# Mutational analysis of a nanobody designed against a bacterial methyltransferase

The starting design was a 126-residue nanobody modelled against a methyltransferase sequence from Gammaproteobacteria. Its CDR3 ran along a target strand and reached the neighbouring helices, with CDR1 and CDR2 alongside. All structures and binding outcomes described here were predicted, and none was measured.

Target sequence: MIIRDENYFTDKYELTRTHSEVLEAVKVVKPGKTLDLGCGNGRNSLYLAANGYDVDAWDKNAMSIANVERIKSIENLDNLHTRVVVLNNLTFDR

Starting design: QVQLQESGGGLVQPGSSLRLSCAASGFTFSNYFMHWVRQAPGKGPEWVSIIISDDGLVNYATSVKGRFSISRDNPSKTLYLQMNSLRPEDSAVYYCARSRPRRGPIDLLPNSPDYRGQGTQVTVSS

Backbone model:
Amino acid sequence: MIIRDENYFTDKYELTRTHSEVLEAVKVVKPGKTLDLGCGNGRNSLYLAANGYDVDAWDKNAMSIANVERIKSIENLDNLHTRVVVLNNLTFDR
Amino acid sequence: QVQLQESGGGLVQPGSSLRLSCAASGFTFSNYFMHWVRQAPGKGPEWVSIIISDDGLVNYATSVKGRFSISRDNPSKTLYLQMNSLRPEDSAVYYCARSRPRRGPIDLLPNSPDYRGQGTQVTVSS
Repeated sequence: MIIRDENYFTDKYELTRTHSEVLEAVKVVKPGKTLDLGCGNGRNSLYLAANGYDVDAWDKNAMSIANVERIKSIENLDNLHTRVVVLNNLTFDR
Repeated sequence: QVQLQESGGGLVQPGSSLRLSCAASGFTFSNYFMHWVRQAPGKGPEWVSIIISDDGLVNYATSVKGRFSISRDNPSKTLYLQMNSLRPEDSAVYYCARSRPRRGPIDLLPNSPDYRGQGTQVTVSS
């Protein structure tokens, strides 16, 4: 049985590593609903979905969303839902 | 100074509707994501909804989706929660909260909101 640890998606799909805050949150927050805003190629969303979270993954880049959908299909992650979303007139914190 | 003041709670029967309001002051309201969070006695806080923009970028907890509707009016600096088909399990103190716009799984991180109000009590009982 293949274990989907923190390196699984990075190694298999050459994705950016899951953010350390997300890795820590998974250890203490029970699986539930979450919104991944600006999900990119899915470094956080795919990991969360593999850990049983019900994930909405939104990003402005349609090619990134298409890549997330491709990986979702390969991995059978039915608890991951994507949407192409453009956020107007917002300044994001660093 | 930042203030969030909730109102509109009350005692209602199952199946009723209520509309909660949250008046914001002391910050540029339109620059923030806005949330509703609720807490029943003896339970931890439960995320209810987020509104990212006033043109319909919203998300809901599964337990309220289809029954609750979040909205905001940026000119009046007011956040709303329309609650329809209320159930006894919706009884809680409802808090309005803000968070800075950020990328990532924004409702997973429990300390993402940086300010919340004092809350308004909703009690659904026959």

In the binder's CDR3, Gly104 and Ile106 formed main-chain hydrogen bonds with target Leu37 and Leu35. Between them, Pro105 sat among target Val22, Asp36, Asn44 and Leu48. Binder Asp107 hydrogen-bonded to target Thr34, and binder Arg100 formed a salt bridge with target Asp93. From the other loops, Phe33 rested against target Leu37 and Leu90, and Leu57 against target Trp58 and Val85. Each variant was compared with its parent sequence, the best design up to that point.

## F33D and V58L

Together, F33D and V58L lowered predicted affinity sharply. Binder Val58 had only grazed target Trp58, whereas Phe33 had covered target Leu37 and Leu90. A carboxylate probably suited those leucines poorly, but the variant could not be placed reliably and the two effects were not separated.

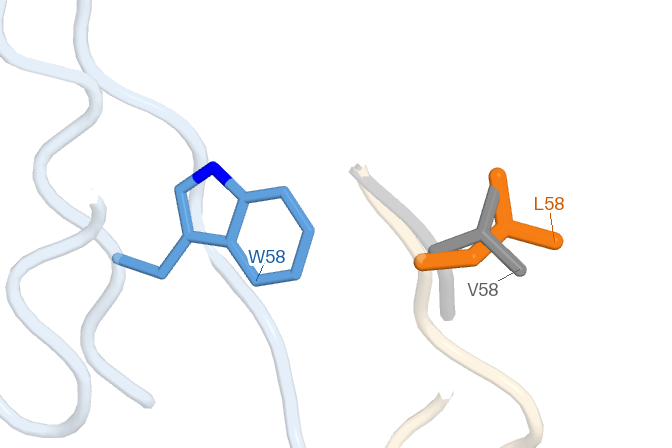
V58L near target Trp58, with the variant laid onto the earlier pose; the old side chain is gray, the new one orange and target residues blue. In every panel, a dashed line is a polar contact in that particular model; the description keeps to bonds found in a majority of the models.

## F33P

The F33P variant was expected to be a weaker binder. No dependable binding geometry emerged. Proline removed the aromatic ring from target Leu37 and Leu90 and may also have distorted the CDR1 backbone.

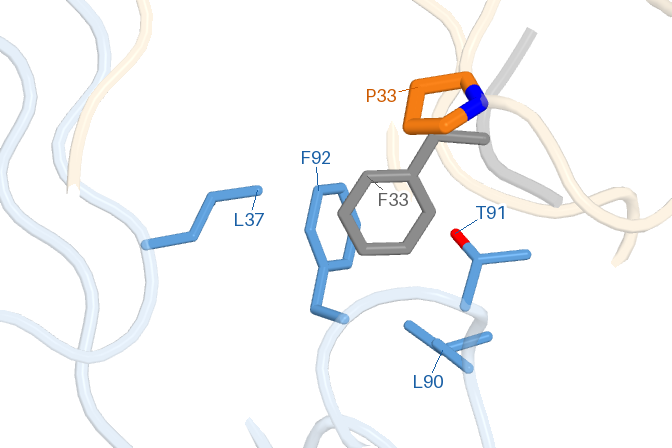
F33P with target Leu37, Leu90, Thr91 and Phe92.

## G104L

Predicted affinity decreased with G104L. The glycine had paired with the backbone of target Leu37, a close approach that plausibly left little room for a side chain, although the variant's own placement was uncertain.

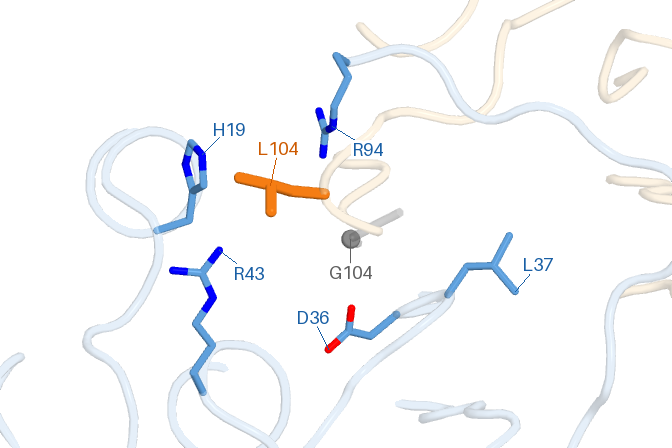
G104L laid onto the earlier pose, near target His19, Asp36 and Leu37.

## D107F

D107F greatly increased predicted affinity, and this variant became the parent sequence. The aspartate had hydrogen-bonded to target Thr34 and the Leu35 backbone. Phenylalanine instead lay against target Ala25, Val29, Leu48 and Tyr53, and burial of this hydrophobic patch probably outweighed the lost polar bonds. Binder Leu108 left target Val29 and paired with the backbone of target Lys33, a residue that also gained a hydrogen bond with binder Asn59.

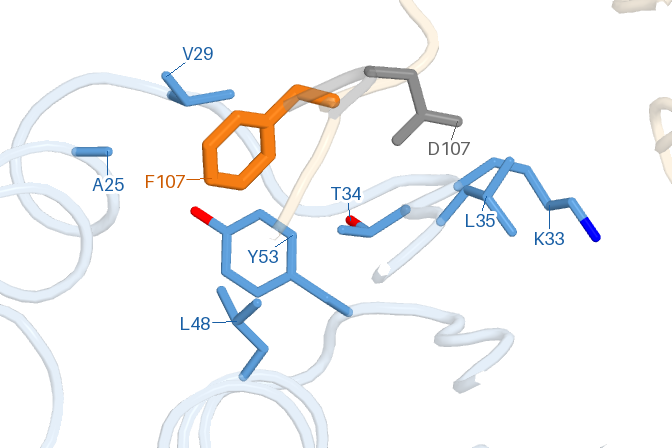
D107F among target Ala25, Val29, Thr34, Leu48 and Tyr53.

## S53D and R103L

With S53D and R103L, predicted affinity was much lower. Binder position 53 lost its marginal contact with target Leu90, while position 103 left target Phe92 and only brushed Asp93. Lost packing or a more negative charge near that aspartate could have contributed.

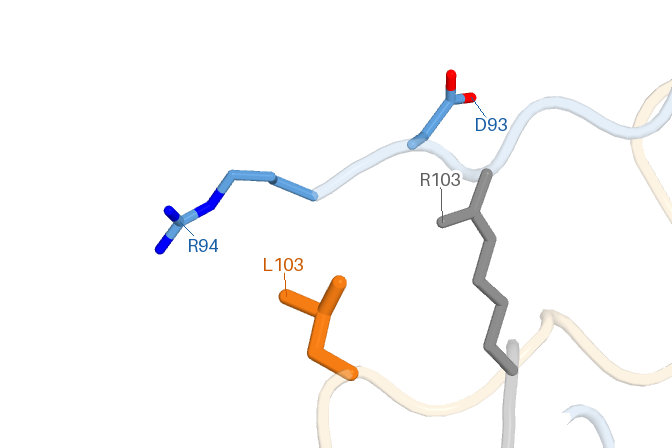
R103L near target Asp93 and Arg94, with the old binder laid onto the new pose.

## G104Y

G104Y was expected to reduce affinity substantially. The tyrosine reached target His19, but the main-chain bond to target Leu37 disappeared, as did the bond from binder Asn59 to target Lys33. The new ring contact was apparently a poor substitute for backbone pairing.

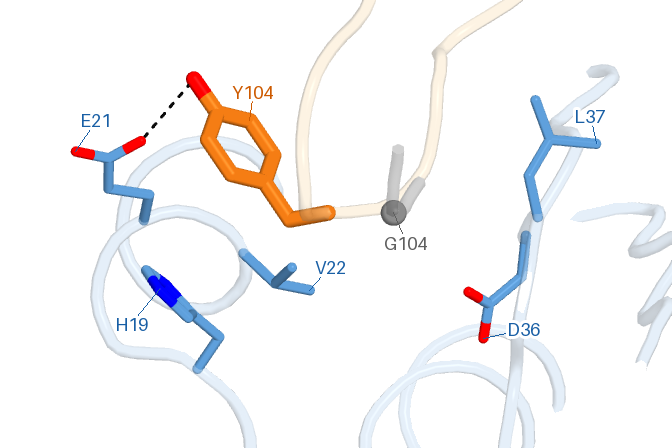
G104Y with target His19, Asp36 and Leu37.

## L57M and P105H

Combining L57M with P105H caused a large decrease in predicted affinity. Binder Met57 kept the leucine's partners and added target Leu87. Binder His105, however, left the proline's pocket and bonded to the backbone of target Leu37. The pose shifted, and binder Phe107 replaced Ile106 in pairing with target Leu35. This suggested that histidine fitted the pocket poorly and the loop had slipped by one residue.

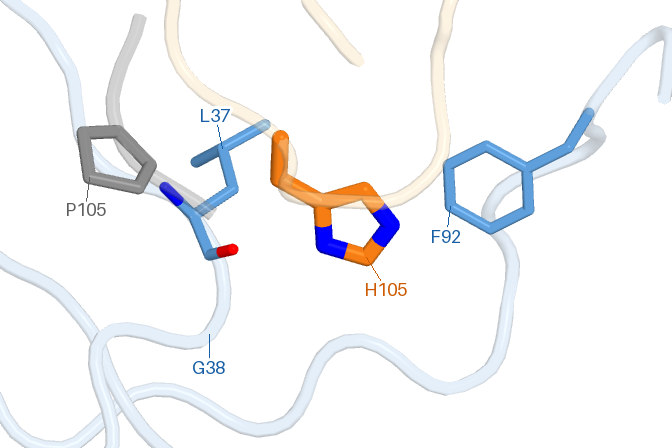
P105H near target Leu37, Gly38 and Phe92, with the old binder laid onto the new pose.

## D55E and F107Y

D55E with F107Y left predicted affinity essentially unchanged, and neither was kept. Binder Glu55 just reached target Asn89, where the aspartate had lacked a stable partner. Binder Tyr107 retained target Ala25, Val29 and Tyr53 and exchanged Leu48 for Thr34, so the patch appeared to accept either ring.

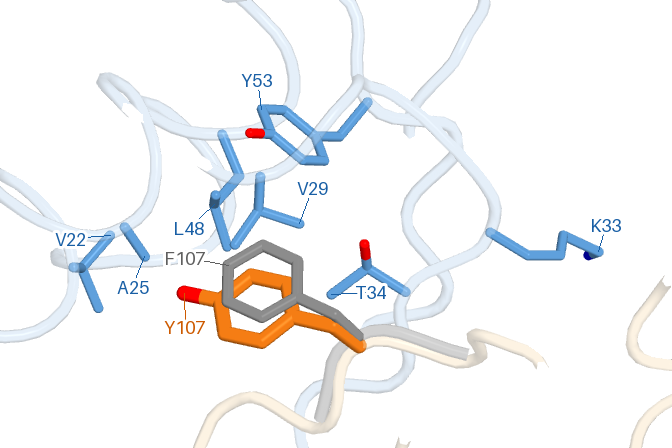
F107Y among target Ala25, Val29, Thr34, Leu48 and Tyr53.

## F107L

Predicted affinity was lower for F107L. Leucine met target Val29, Thr34 and Tyr53 but missed Ala25 and Leu48, and binder Pro105 also lost target Leu48. The smaller side chain seemed to cover the patch less fully.

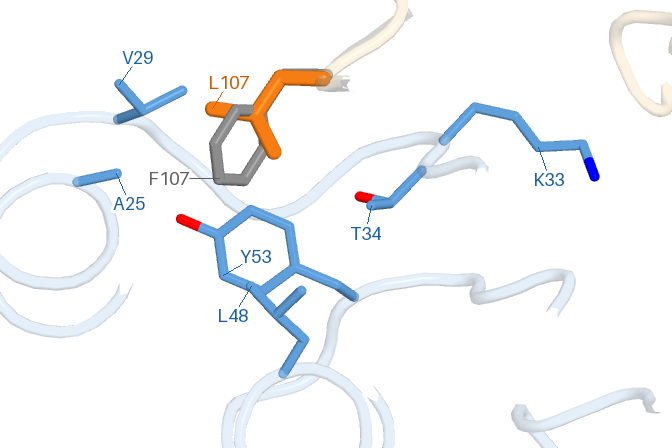
F107L with target Ala25, Val29, Leu48 and Tyr53.

## P105V and F107L

When P105V accompanied F107L, predicted affinity roughly matched that of the parent sequence, which was retained. Binder Val105 kept the proline's contacts with target Val22, Asp36, Asn44 and Leu48, while binder Leu107 held only target Val29. Since F107L alone had been unfavourable, the valine appeared to compensate.

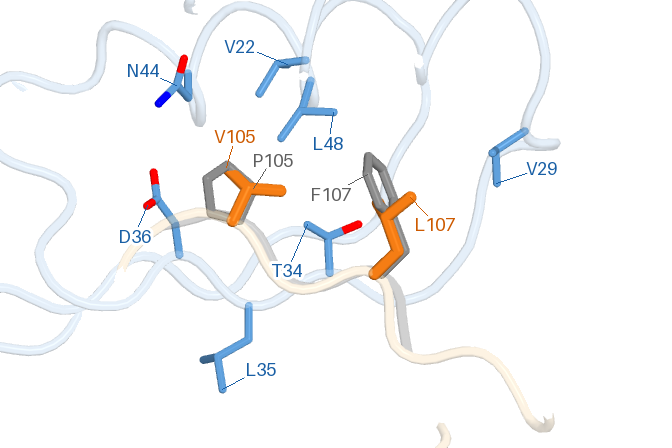
P105V and F107L with target Val22, Val29, Asp36, Asn44 and Leu48.

## R103V

R103V made little difference to predicted affinity and was not adopted. Valine leaned on target Phe92 as arginine had, suggesting that this contact needed nonpolar surface more than positive charge.

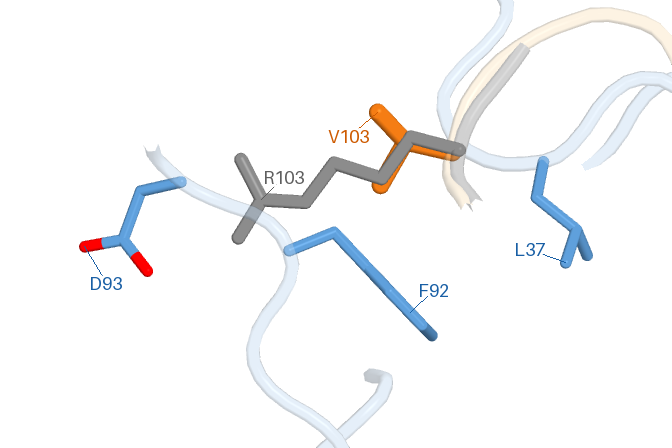
R103V beside target Leu37, Phe92 and Asp93.

## F33A and D55W

The variant carrying F33A and D55W was expected to be a far weaker binder. It had no reliable placement, so any role for binder Trp55, at a previously uncommitted position, remained unknown. Losing the Phe33 ring from target Leu37 was a plausible cause, in line with the earlier replacements there.

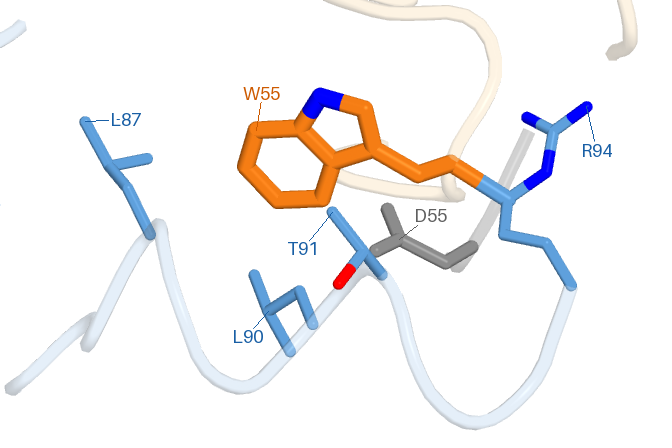
D55W near target Leu87, Leu90, Thr91 and Arg94.

## L57F

L57F decreased predicted affinity. Phenylalanine preserved the leucine's contacts with target Trp58 and Val85 and extended to Arg83 and Leu87, so the contacts did not explain the loss.

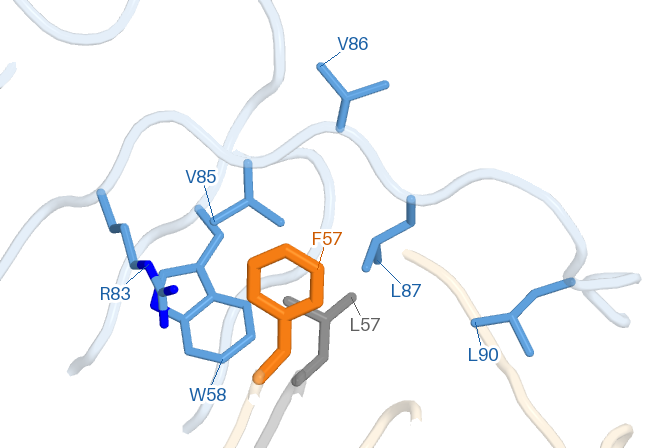
L57F among target Trp58, Arg83, Val85 and Leu87.

## V58T

Predicted affinity held steady with V58T, which was not carried forward. Like the similarly shaped valine, the binder's threonine only skimmed target Trp58.

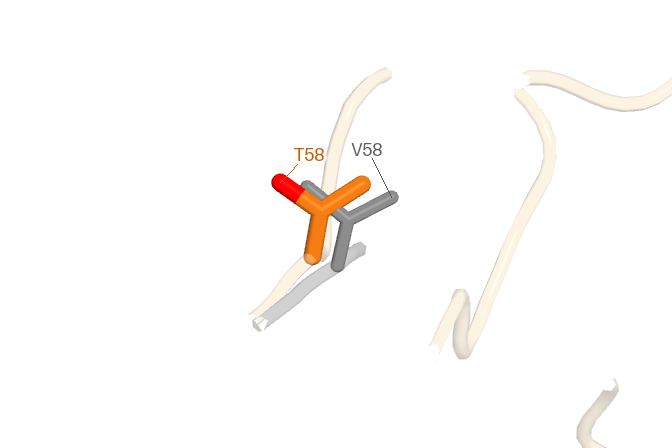
V58T, with no target residue close enough to be drawn.

## V58D

V58D had no appreciable effect on predicted affinity, and the parent sequence stood. Contact with target Trp58 remained marginal. Tolerance of even a charge here pointed to F33D as the likelier cause of the loss when it was paired with V58L.

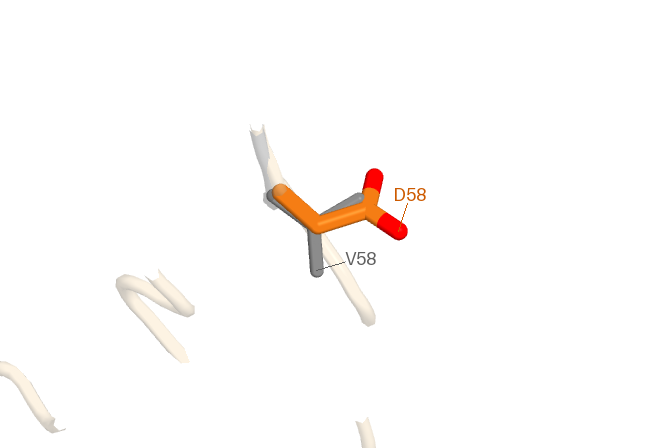
V58D, with no target residue within drawing range.

## G56S and P105V

G56S and P105V together were expected to enhance affinity, and both entered the parent sequence. Where binder Gly56 had scarcely reached target Arg83, Ser56 hydrogen-bonded to it through its backbone. Binder Val105 occupied the proline's pocket, and binder Pro101 regained target Thr91. The earlier compensation for F107L hinted that valine helped, but this variant could not apportion the gain.

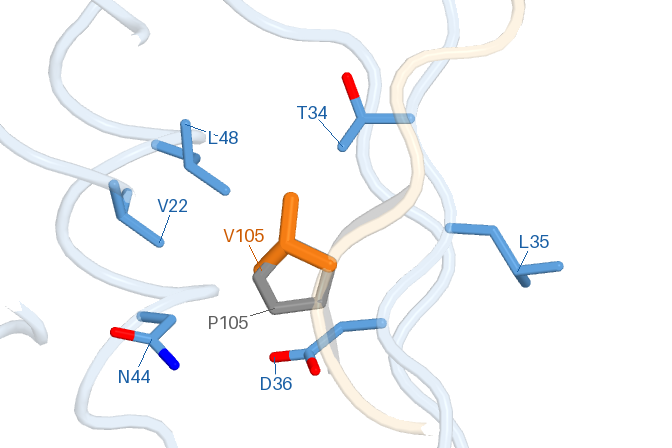
P105V among target Val22, Asp36, Asn44 and Leu48.

## V105I and L108W

Predicted affinity fell steeply with V105I and L108W. The pose shifted, leaving binder Ile105 outside the pocket and in faint contact with target Leu35 and Leu37. Binder Trp108 gave up the backbone bond to target Lys33 and covered target Ala25, Val29, Thr34, Leu48 and Tyr53. Isoleucine may have overfilled the pocket, or tryptophan may have competed with binder Phe107 for its patch.

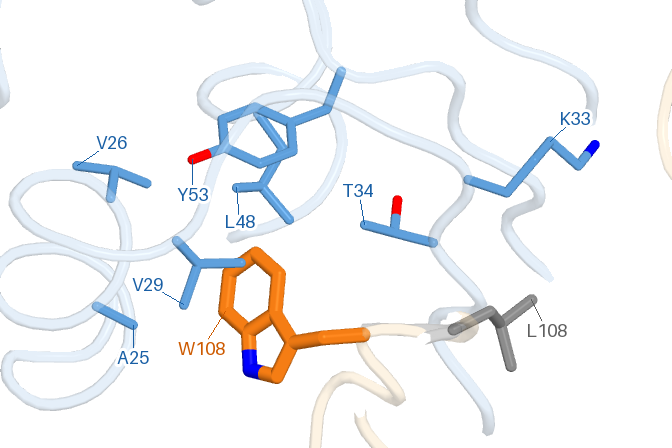
L108W with target Ala25, Val29, Lys33, Leu48 and Tyr53.

## G104H and L108G

Pairing G104H with L108G gave a much lower predicted affinity. Binder His104 met target His19 and Val22 and hydrogen-bonded to Asn44, but no longer paired with target Leu37. Binder Gly108 lost target Lys33 and merely grazed Val29. Loss of backbone pairing at both ends of this segment probably outweighed the new contacts.

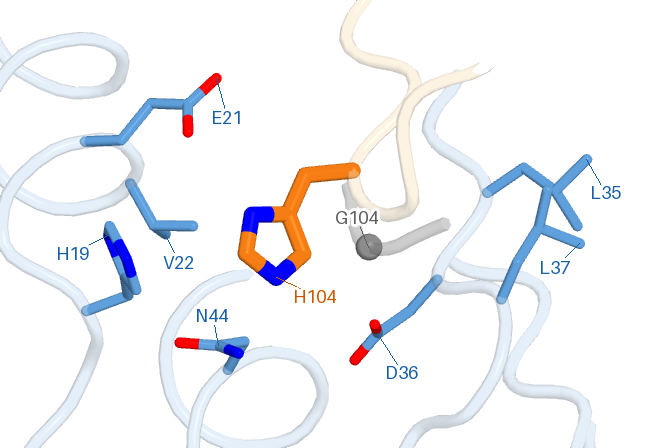
G104H with target His19, Val22, Leu37 and Asn44.

## The design carrying G56S, P105V and D107F

The best design overall carried G56S, P105V and D107F. Its interface was confidently modelled, and it was expected to be a far stronger binder than the starting design.

Final design: QVQLQESGGGLVQPGSSLRLSCAASGFTFSNYFMHWVRQAPGKGPEWVSIIISDDSLVNYATSVKGRFSISRDNPSKTLYLQMNSLRPEDSAVYYCARSRPRRGVIFLLPNSPDYRGQGTQVTVSS

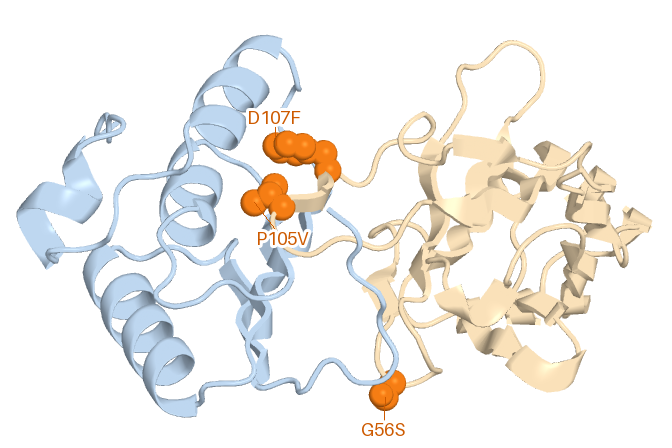
The final complex, with the target pale blue, the binder pale orange and side chains that differ from the start as orange spheres.

## What the target favoured

The predictions favoured a CDR3 whose backbone paired with the target strand, with binder Gly104, Ile106 and Leu108 bonding to target Leu37, Leu35 and Lys33. The intervening side chains faced the helices. Binder position 105 suited a compact nonpolar residue, valine or proline, against target Val22, Asp36, Asn44 and Leu48. Position 107, the source of the largest gain, suited an aromatic ring over target Ala25, Val29, Leu48 and Tyr53.

Around this core, the favoured binder kept Phe33 on target Leu37 and Leu90, Leu57 on target Trp58 and Val85, Ser56 beside target Arg83 and Arg100 paired with target Asp93. Binder position 58 tolerated polar residues, and position 103 accepted valine.

The predictions argued against any side chain at binder position 104, removal of the ring at 33, aspartate at 107 and phenylalanine at 57. Larger residues at 105 and replacements of Leu108 also fared poorly, although only in paired mutations. Added side-chain contacts did not raise predicted affinity when they came at the expense of backbone pairing.